Designing a minibinder against a Rhizobiaceae thioesterase

A site built around an exposed strand poses a mixed chemical problem. Its backbone offers hydrogen bonds that water already satisfies, so a binder must replace that water while also fitting the charged and nonpolar side chains nearby. The target here, a thioesterase from Rhizobiaceae, presents such a site to a 63-residue minibinder. All structures and binding effects described are computed, and only experiments could confirm them.

Target sequence: MTERRPTERRQAFAWFTAVSLRWNDIDIFGHVNNARYYEFFDSTVLGFLHQKELGLGRDGGAMVVVENGCRFHREIIFTDRLEMGLRVESIGTSSVRYRLAAFLNGSDEATADGHFIHVFLDAASKRPAPFPASLRAHLESIMTLPASGVAHG

Starting binder: MKYRIKKIEAFEKGGYTWAYVEYYDEDGDFWLAYFNLPFPDKEDELYQLIIERLDEQEAKDRR

A model of the two together, with the target as the first chain:
């Protein structure tokens, strides 16, 4: 049987962004609304792409979401300091699988983690197309590597 | 059941049917899943498509 994925740790991620929790992110019982985690994932990926204005419609196409999954390791609690970590787990010709994790208050262990899949679509045909070279290079810059930077396996 | 589904929301966006699913997997881990689907004609087809997609997602995530 396949073993469940271990809890993600901060050191496994190459890019981070802080997320400000707002009143609207909190339900009447003081918990972060579950649906807001998808928005945190999406905003994190868009923030990374926005650094170079890539995949946002200006390079002949755009990134579209085709799948997202988020697993929770602990009870979700409200906090005023949420960070999202991002890495690229795998990349194909026209698709990319990101790994994301939520870290609270400087914790090294993720409260939630998951995946997010984009496909690059050609603007005219609306069909999958190869990543432009600059977009691919940007995605590869946060690709997962072993701690020493040596790939094995 | 392999999954214990807590919530399904389906909606149309951008010419696709999308599903938002809250569920527990076989290990008891709680998940939020969001993905597009083929256009199902009936609700029972929607449920089957969701289960098939969750199977695919789990396989990729567990390797």
């Amino acid at each position: 049987m396949t073993e469940r994925r271990p809890t993600e740790r901060r050191q496994a991620f190459a890019w981070f962004t802080a997320v400000s929790l707002r009143w609207n992110d909190i339900d009447i019982f003081g918990h972060v609304n579950n649906a807001r985690y998808y928005e945190f994932f999406d905003s994190t990926v868009l923030g990374f792409l926005h650094q170079k204005e890539l995949g946002l419609g200006r390079d002949g196409g755009a990134m579209v979401v085709v799948e997202n999954g988020c697993r929770f390791h602990r009870e979700i609690i409200f906090t005023d300091r949420l960070e999202m970590g991002l890495r690229v787990e795998s990349i194909g010709t026209s698709s990319v699988r990101y790994r994301l994790a939520a870290f609270l208050n400087g914790s090294d262990e993720a409260t939630a983690d998951g995946h997010f899949i984009h496909v690059f679509l050609d603007a005219a045909s609306k069909r999958p197309a190869p990543f432009p070279a600059s977009l691919r290079a940007h995605l590869e810059s946060i690709m997962t590597l072993p701690a020493s930077g040596v790939a094995h396996g | 059941m392999k999954y214990r589904i807590k919530k399904i929301e389906a909606f149309e966006k951008g010419g696709y049917t999308w599903a938002y699913v809250e569920y527990y997997d076989e290990d008891g881990d709680f998940w939020l899943a969001y993905f597009n689907l083929p256009f199902p004609d009936k609700e029972d087809e929607l449920y089957q498509l969701i289960i098939e997609r969750l199977d695919e997602q789990e396989a990729k995530d567990r390797r």

The binder's third strand lies along the target's strand, with binder Phe30, Leu32 and Tyr34 making backbone hydrogen bonds to target Phe72, Cys70 and Asn68, respectively. The binder's helix reaches target Glu67 and His115. Every edit is in the binder, and each mutant is compared with the template, meaning the best design so far.

What does F35Y do? Binder Phe35, in the third strand, rests against target Glu67.

Result: Predicted affinity rises, and this mutant becomes the template. Tyr35 still meets Glu67, and its hydroxyl may suit that polar neighbour better than a bare ring does. Binder Tyr16 now touches target Val64, while binder Asn36 hydrogen bonds to the backbone of target Val65 and touches Val66, which binder Trp18 releases.

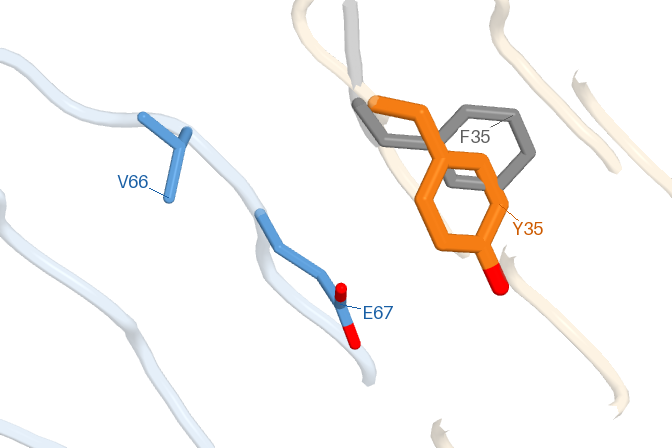
F35Y beside target Val66 and Glu67, with the old side chain gray, the new one orange and target residues blue. These views use one predicted model apiece and draw its polar contacts as dashes; the text goes by what most predictions agree on, which may be fewer bonds.

Does R63A matter? Arg63 ends the binder chain and has no lasting contact with the target.

Result: Predicted affinity is about the same, so the template stays. Ala63 also finds no partner, suggesting that this side chain contributes little.

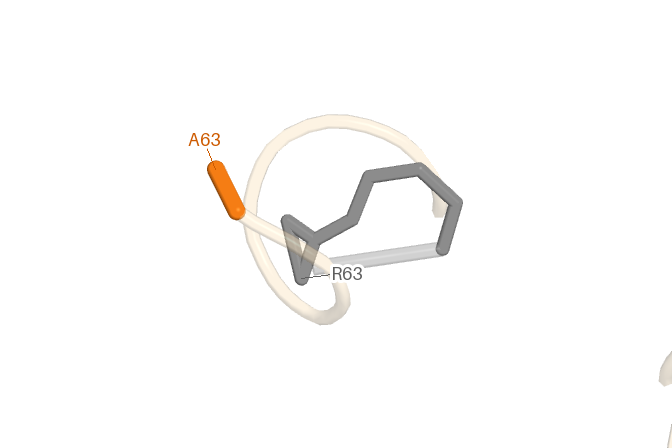
R63A, with the old binder laid onto the new pose and no target residue near enough to draw.

How do Q57N and R63K fare together? Gln57, on the binder's helix, lies against target His115, while binder Arg63 is unengaged.

Result: The modelled interface holds level, and neither edit is kept. Asn57 hydrogen bonds to target Glu67, Lys63 remains free, and binder Asp27 loses a backbone hydrogen bond to target Arg4. The gain and losses may offset each other.

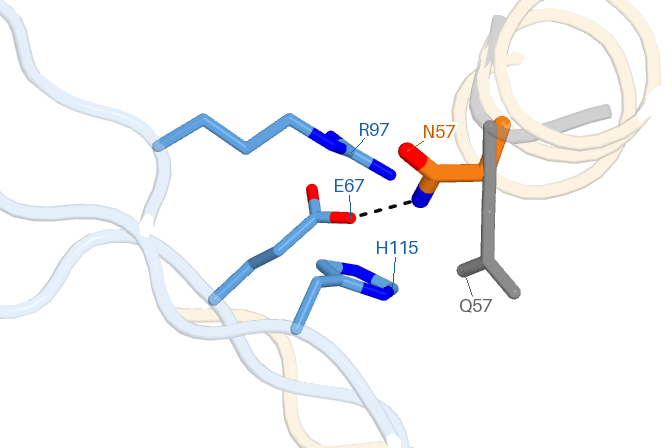
Q57N with target Glu67, Arg97 and His115.

What follows from A33K with R63I? Binder Ala33, in the third strand, only grazes target Asn68 and Gly69, and binder Arg63 has no steady partner.

Result: Predicted affinity falls sharply, and the template is retained. The mutant cannot be placed reliably on the target, so its contacts are unknown. Since other replacements of Arg63 are tolerated, suspicion falls on Lys33, whose long, charged chain may not fit where the strands meet, although neither edit is tested alone.

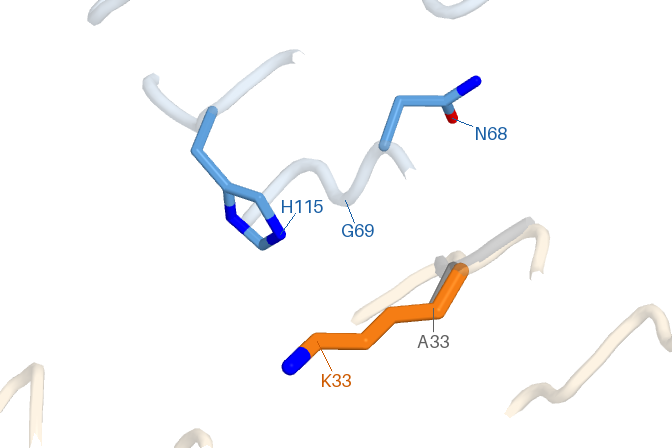
A33K with target Asn68, Gly69 and His115.

What is the effect of L32A? Binder Leu32, in the third strand, touches target Asn34 and Phe72 and pairs with the backbone of target Cys70.

Result: The modelled interface improves, and L32A joins F35Y in the template. Ala32 keeps the backbone bond and the Phe72 contact but no longer reaches Asn34. A methyl group may let the strands settle together more easily than the bulkier leucine does.

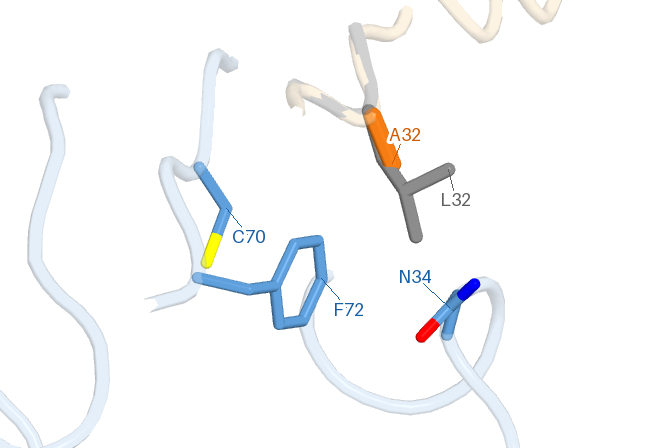
L32A with target Asn34, Cys70 and Phe72.

How does the binder respond to the loop edits D27N and F39Y? Its Asp27 leans on target Arg4, and its Phe39 makes no consistent target contact.

Result: There is little change in predicted affinity, and the template stands. Asn27 still touches Arg4, and Tyr39 stays unengaged. Salt bridges from binder Asp25 to target Arg5 and binder Asp29 to target Arg71 disappear, as does binder Trp31's contact with Arg5, apparently at little cost.

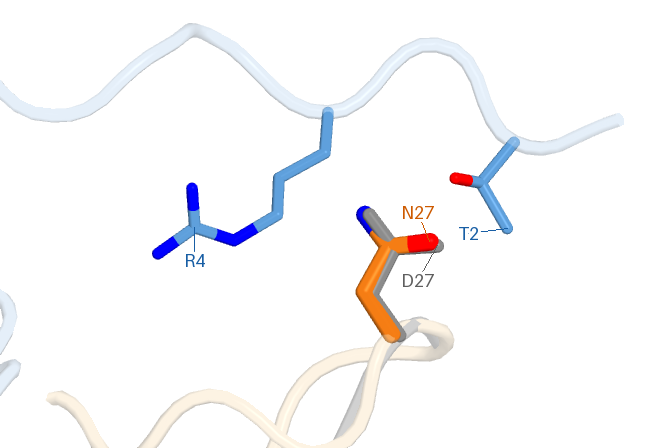
D27N with target Thr2 and Arg4.

What happens with Q57L? Binder Gln57 sits on the helix against target His115, and leucine removes its polar amide.

Result: The modelled interface deteriorates greatly, so the edit is dropped. Leu57 touches target Glu67 and His115, and binder Trp18 regains target Val66. However, binder Tyr16 leaves target Val64, and binder Asp25 and Trp31 leave target Arg5. Leucine may shift how the binder sits, but the cause is uncertain.

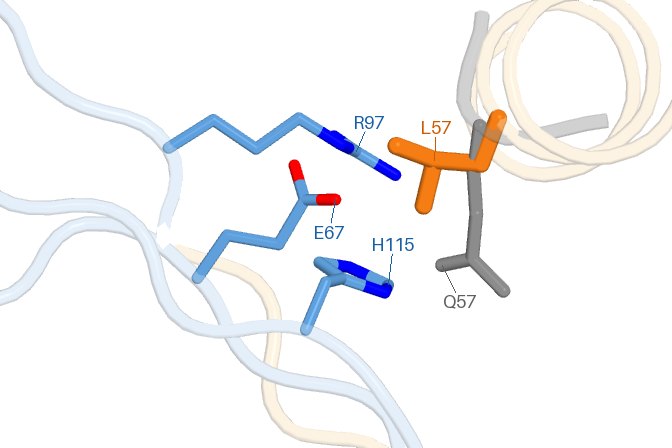
Q57L with target Glu67, Arg97 and His115.

What does D27N do alone? It removes the charge from binder Asp27, the loop residue resting on target Arg4.

Result: Predicted affinity holds steady, leaving the template as it is. Asn27 keeps the Arg4 contact, which therefore seems not to need a negative charge. Binder Glu26 gains a hydrogen bond to target Thr2, while target Arg5 loses its contacts with binder Asp25, Trp31 and Glu58.

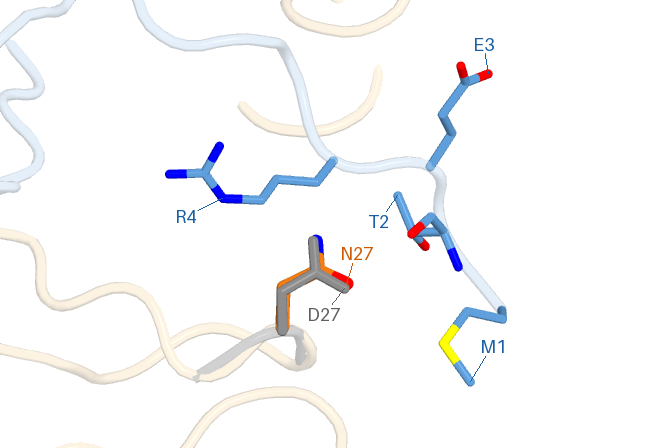
D27N with target Met1, Thr2, Glu3 and Arg4.

And F39Y alone? This adds a hydroxyl to binder Phe39, a loop residue with no regular target partner.

Result: The modelled interface is about as good as before, and the edit is not adopted. Tyr39 does not engage the target either, which probably explains the indifference. Binder Asp61 is no longer close to the like-charged target Glu89, with no evident benefit.

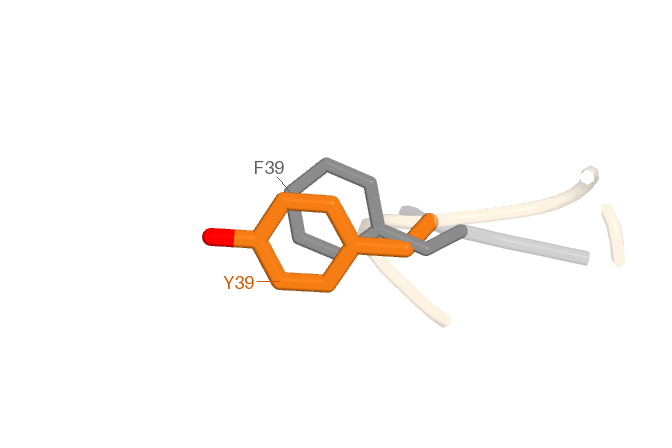
F39Y, with no target residue close enough to show.

What comes of combining W31F and Q57A? Binder Trp31, in the third strand, spreads over target Arg5, Gly69, Cys70 and Arg71, while binder Gln57 touches target His115.

Result: Predicted affinity hardly moves, and the template is unchanged. Phe31 retains only Arg71, and Ala57 just brushes target Glu67. Binder Tyr34 adds packing against target Asn68, while binder Tyr16 loses target Val64. A smaller aromatic ring seems adequate at position 31, at least in this pairing.

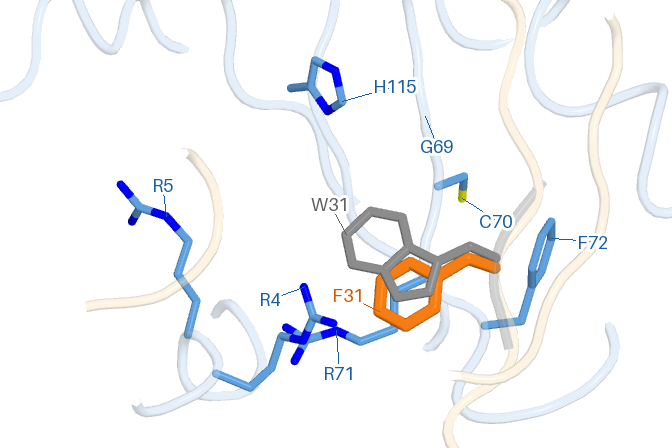
W31F with target Arg4, Arg5, Gly69 through Phe72, and His115.

How does Q57I fare? It puts a branched, nonpolar side chain on the helix where binder Gln57 meets target His115.

Result: The mutant roughly matches the template in predicted affinity and is set aside. Ile57 touches target Glu67, binder Trp18 moves from target Val65 to Val66, and binder Asp61 gains a backbone hydrogen bond to target Arg5. Binder Tyr16 and Asp25 lose the same partners as with Q57L, so neither those losses nor nonpolar character alone explains the leucine result.

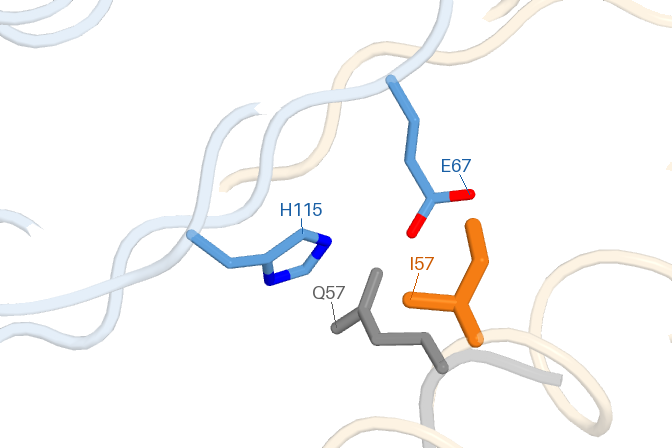
Q57I with target Glu67 and His115.

What do P38D and A59V do together? Neither binder Pro38, in a loop, nor binder Ala59, on the helix, has a stable target contact.

Result: Predicted affinity rises, and both edits enter the template. Neither new residue engages the target, but binder Phe39 now nestles against target Val64, Val66 and Leu121. Binder Asp25 and Trp31 lose target Arg5, and binder Arg53 loses its hydrogen bond to the Val66 backbone. Replacing proline may free the loop to cover this nonpolar patch, though the two edits' contributions cannot be separated.

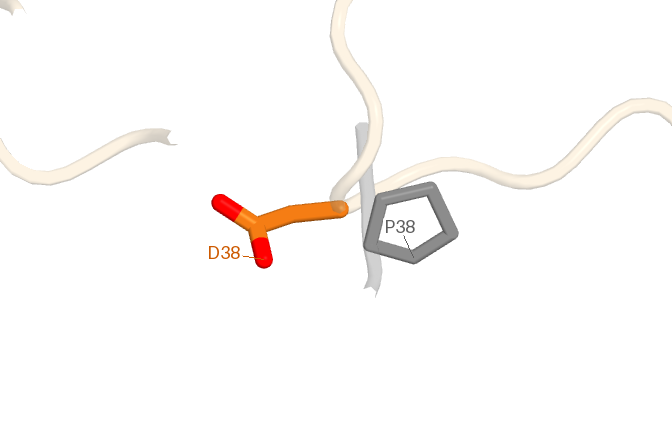
P38D, with no target residue within drawing range.

Does D27P make a difference? Binder Asp27 contacts target Arg4, and proline would constrain its loop.

Result: The modelled interface neither improves nor deteriorates appreciably, so Asp27 stays. Pro27 touches target Thr2 and Arg4, and binder Glu26 hydrogen bonds to Thr2. Extra contacts with this end of the target seem to be worth little.

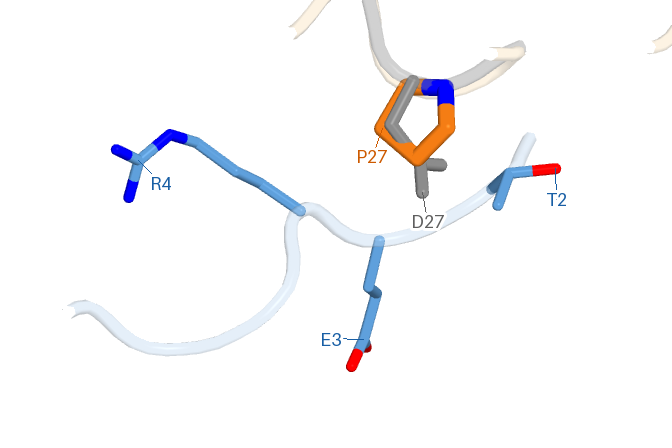
D27P with target Thr2, Glu3 and Arg4.

What about D41S? Binder Asp41 holds a negative charge in a loop close to the likewise negative target Glu67.

Result: Predicted affinity is essentially unchanged, and the template keeps Asp41. Ser41 only skims Glu67. The repulsion it removes may be weak, perhaps because water screens the charges.

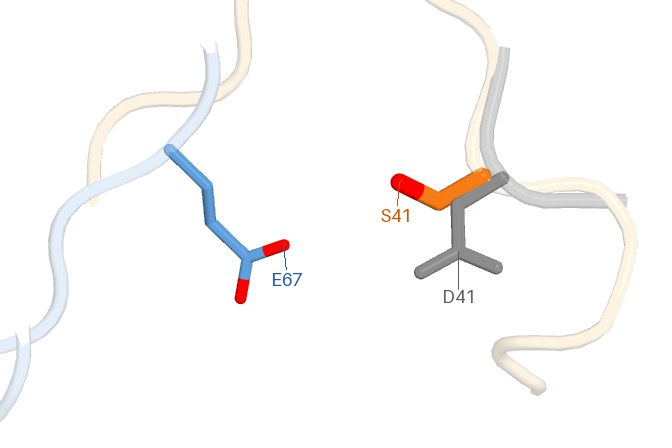
D41S with target Glu67.

How does W31D play out? In the template, binder Trp31 covers target Gly69, Cys70 and Arg71 from the third strand.

Result: Predicted affinity falls steeply, and the edit is discarded. No dependable bound arrangement emerges. Aspartate might in principle pair with Arg71, but it lacks a broad packing surface and is costly to strip of water. Together with the tolerance of phenylalanine, this suggests that the ring matters.

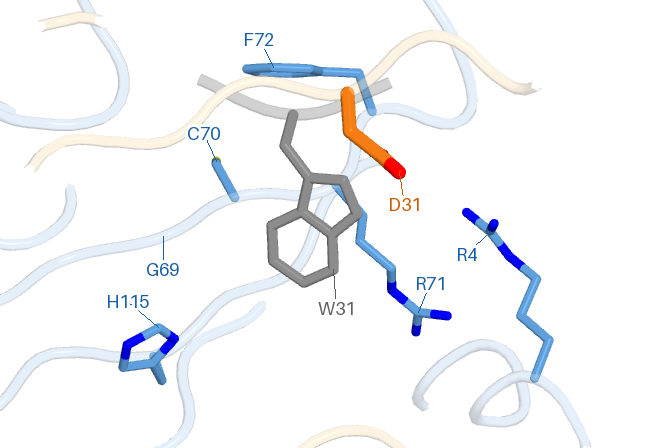
W31D with target Arg4, Gly69 through Phe72, and His115.

What happens when E22G accompanies D29W? Binder Glu22, in the second strand, lightly touches target Asn34. Binder Asp29, in the third, forms salt bridges with target Arg4 and Arg71.

Result: The modelled interface deteriorates severely, and neither edit is kept. Gly22 has no steady contact, while Trp29 lies against target Arg4, Phe72 and His73 without the salt bridges. Binder Ala32 gains contacts with target Tyr38, and binder Tyr34 with target Asn68, but binder Phe30 loses its backbone bond to Phe72. Lost charge pairing, a disturbed strand or destabilization by glycine could each contribute.

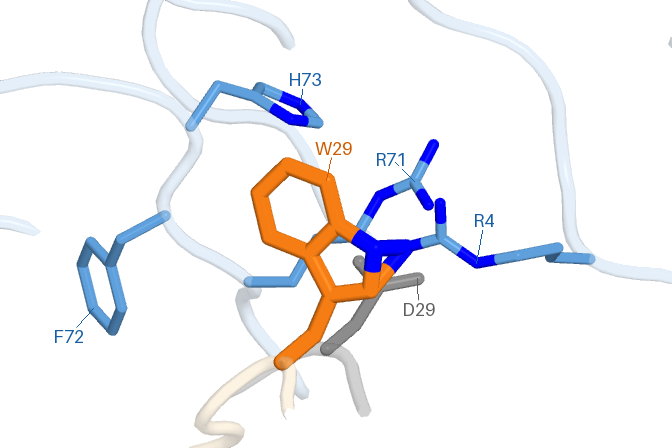
D29W with target Arg4, Arg71, Phe72 and His73.

The best design overall carries F35Y, L32A, P38D and A59V. Its predicted affinity is far above that of the starting binder, and its interface is modelled with confidence.

Final binder: MKYRIKKIEAFEKGGYTWAYVEYYDEDGDFWAAYYNLDFPDKEDELYQLIIERLDEQEVKDRR

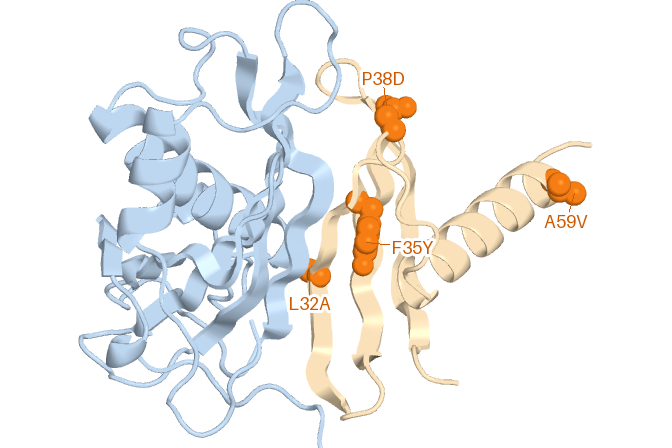
The final complex, with the target pale blue, the binder pale orange and side chains that differ from the start as orange spheres.

The predictions favor a binder that pairs its backbone with the target's strand, using binder positions 30, 32, 34 and 36 against target Phe72, Cys70, Asn68 and Val66. Along that binder strand, they favor an aromatic ring at 31, alanine over leucine at 32, tyrosine over phenylalanine at 35, and probably a small residue at 33. At one end, binder Asp29 pairs with target Arg4 and Arg71. At the other, binder Tyr16, Trp18 and Phe39 cover the nonpolar target residues Val64, Val65, Val66 and Leu121.

The predictions argue against aspartate at binder position 31 and leucine at 57. With less certainty, because the edits come in pairs, they also discourage lysine at 33, tryptophan at 29 and glycine at 22. Binder positions 27, 41 and 63 appear to offer little gain, so the priority is to preserve the strand pairing and fit the side chains around it.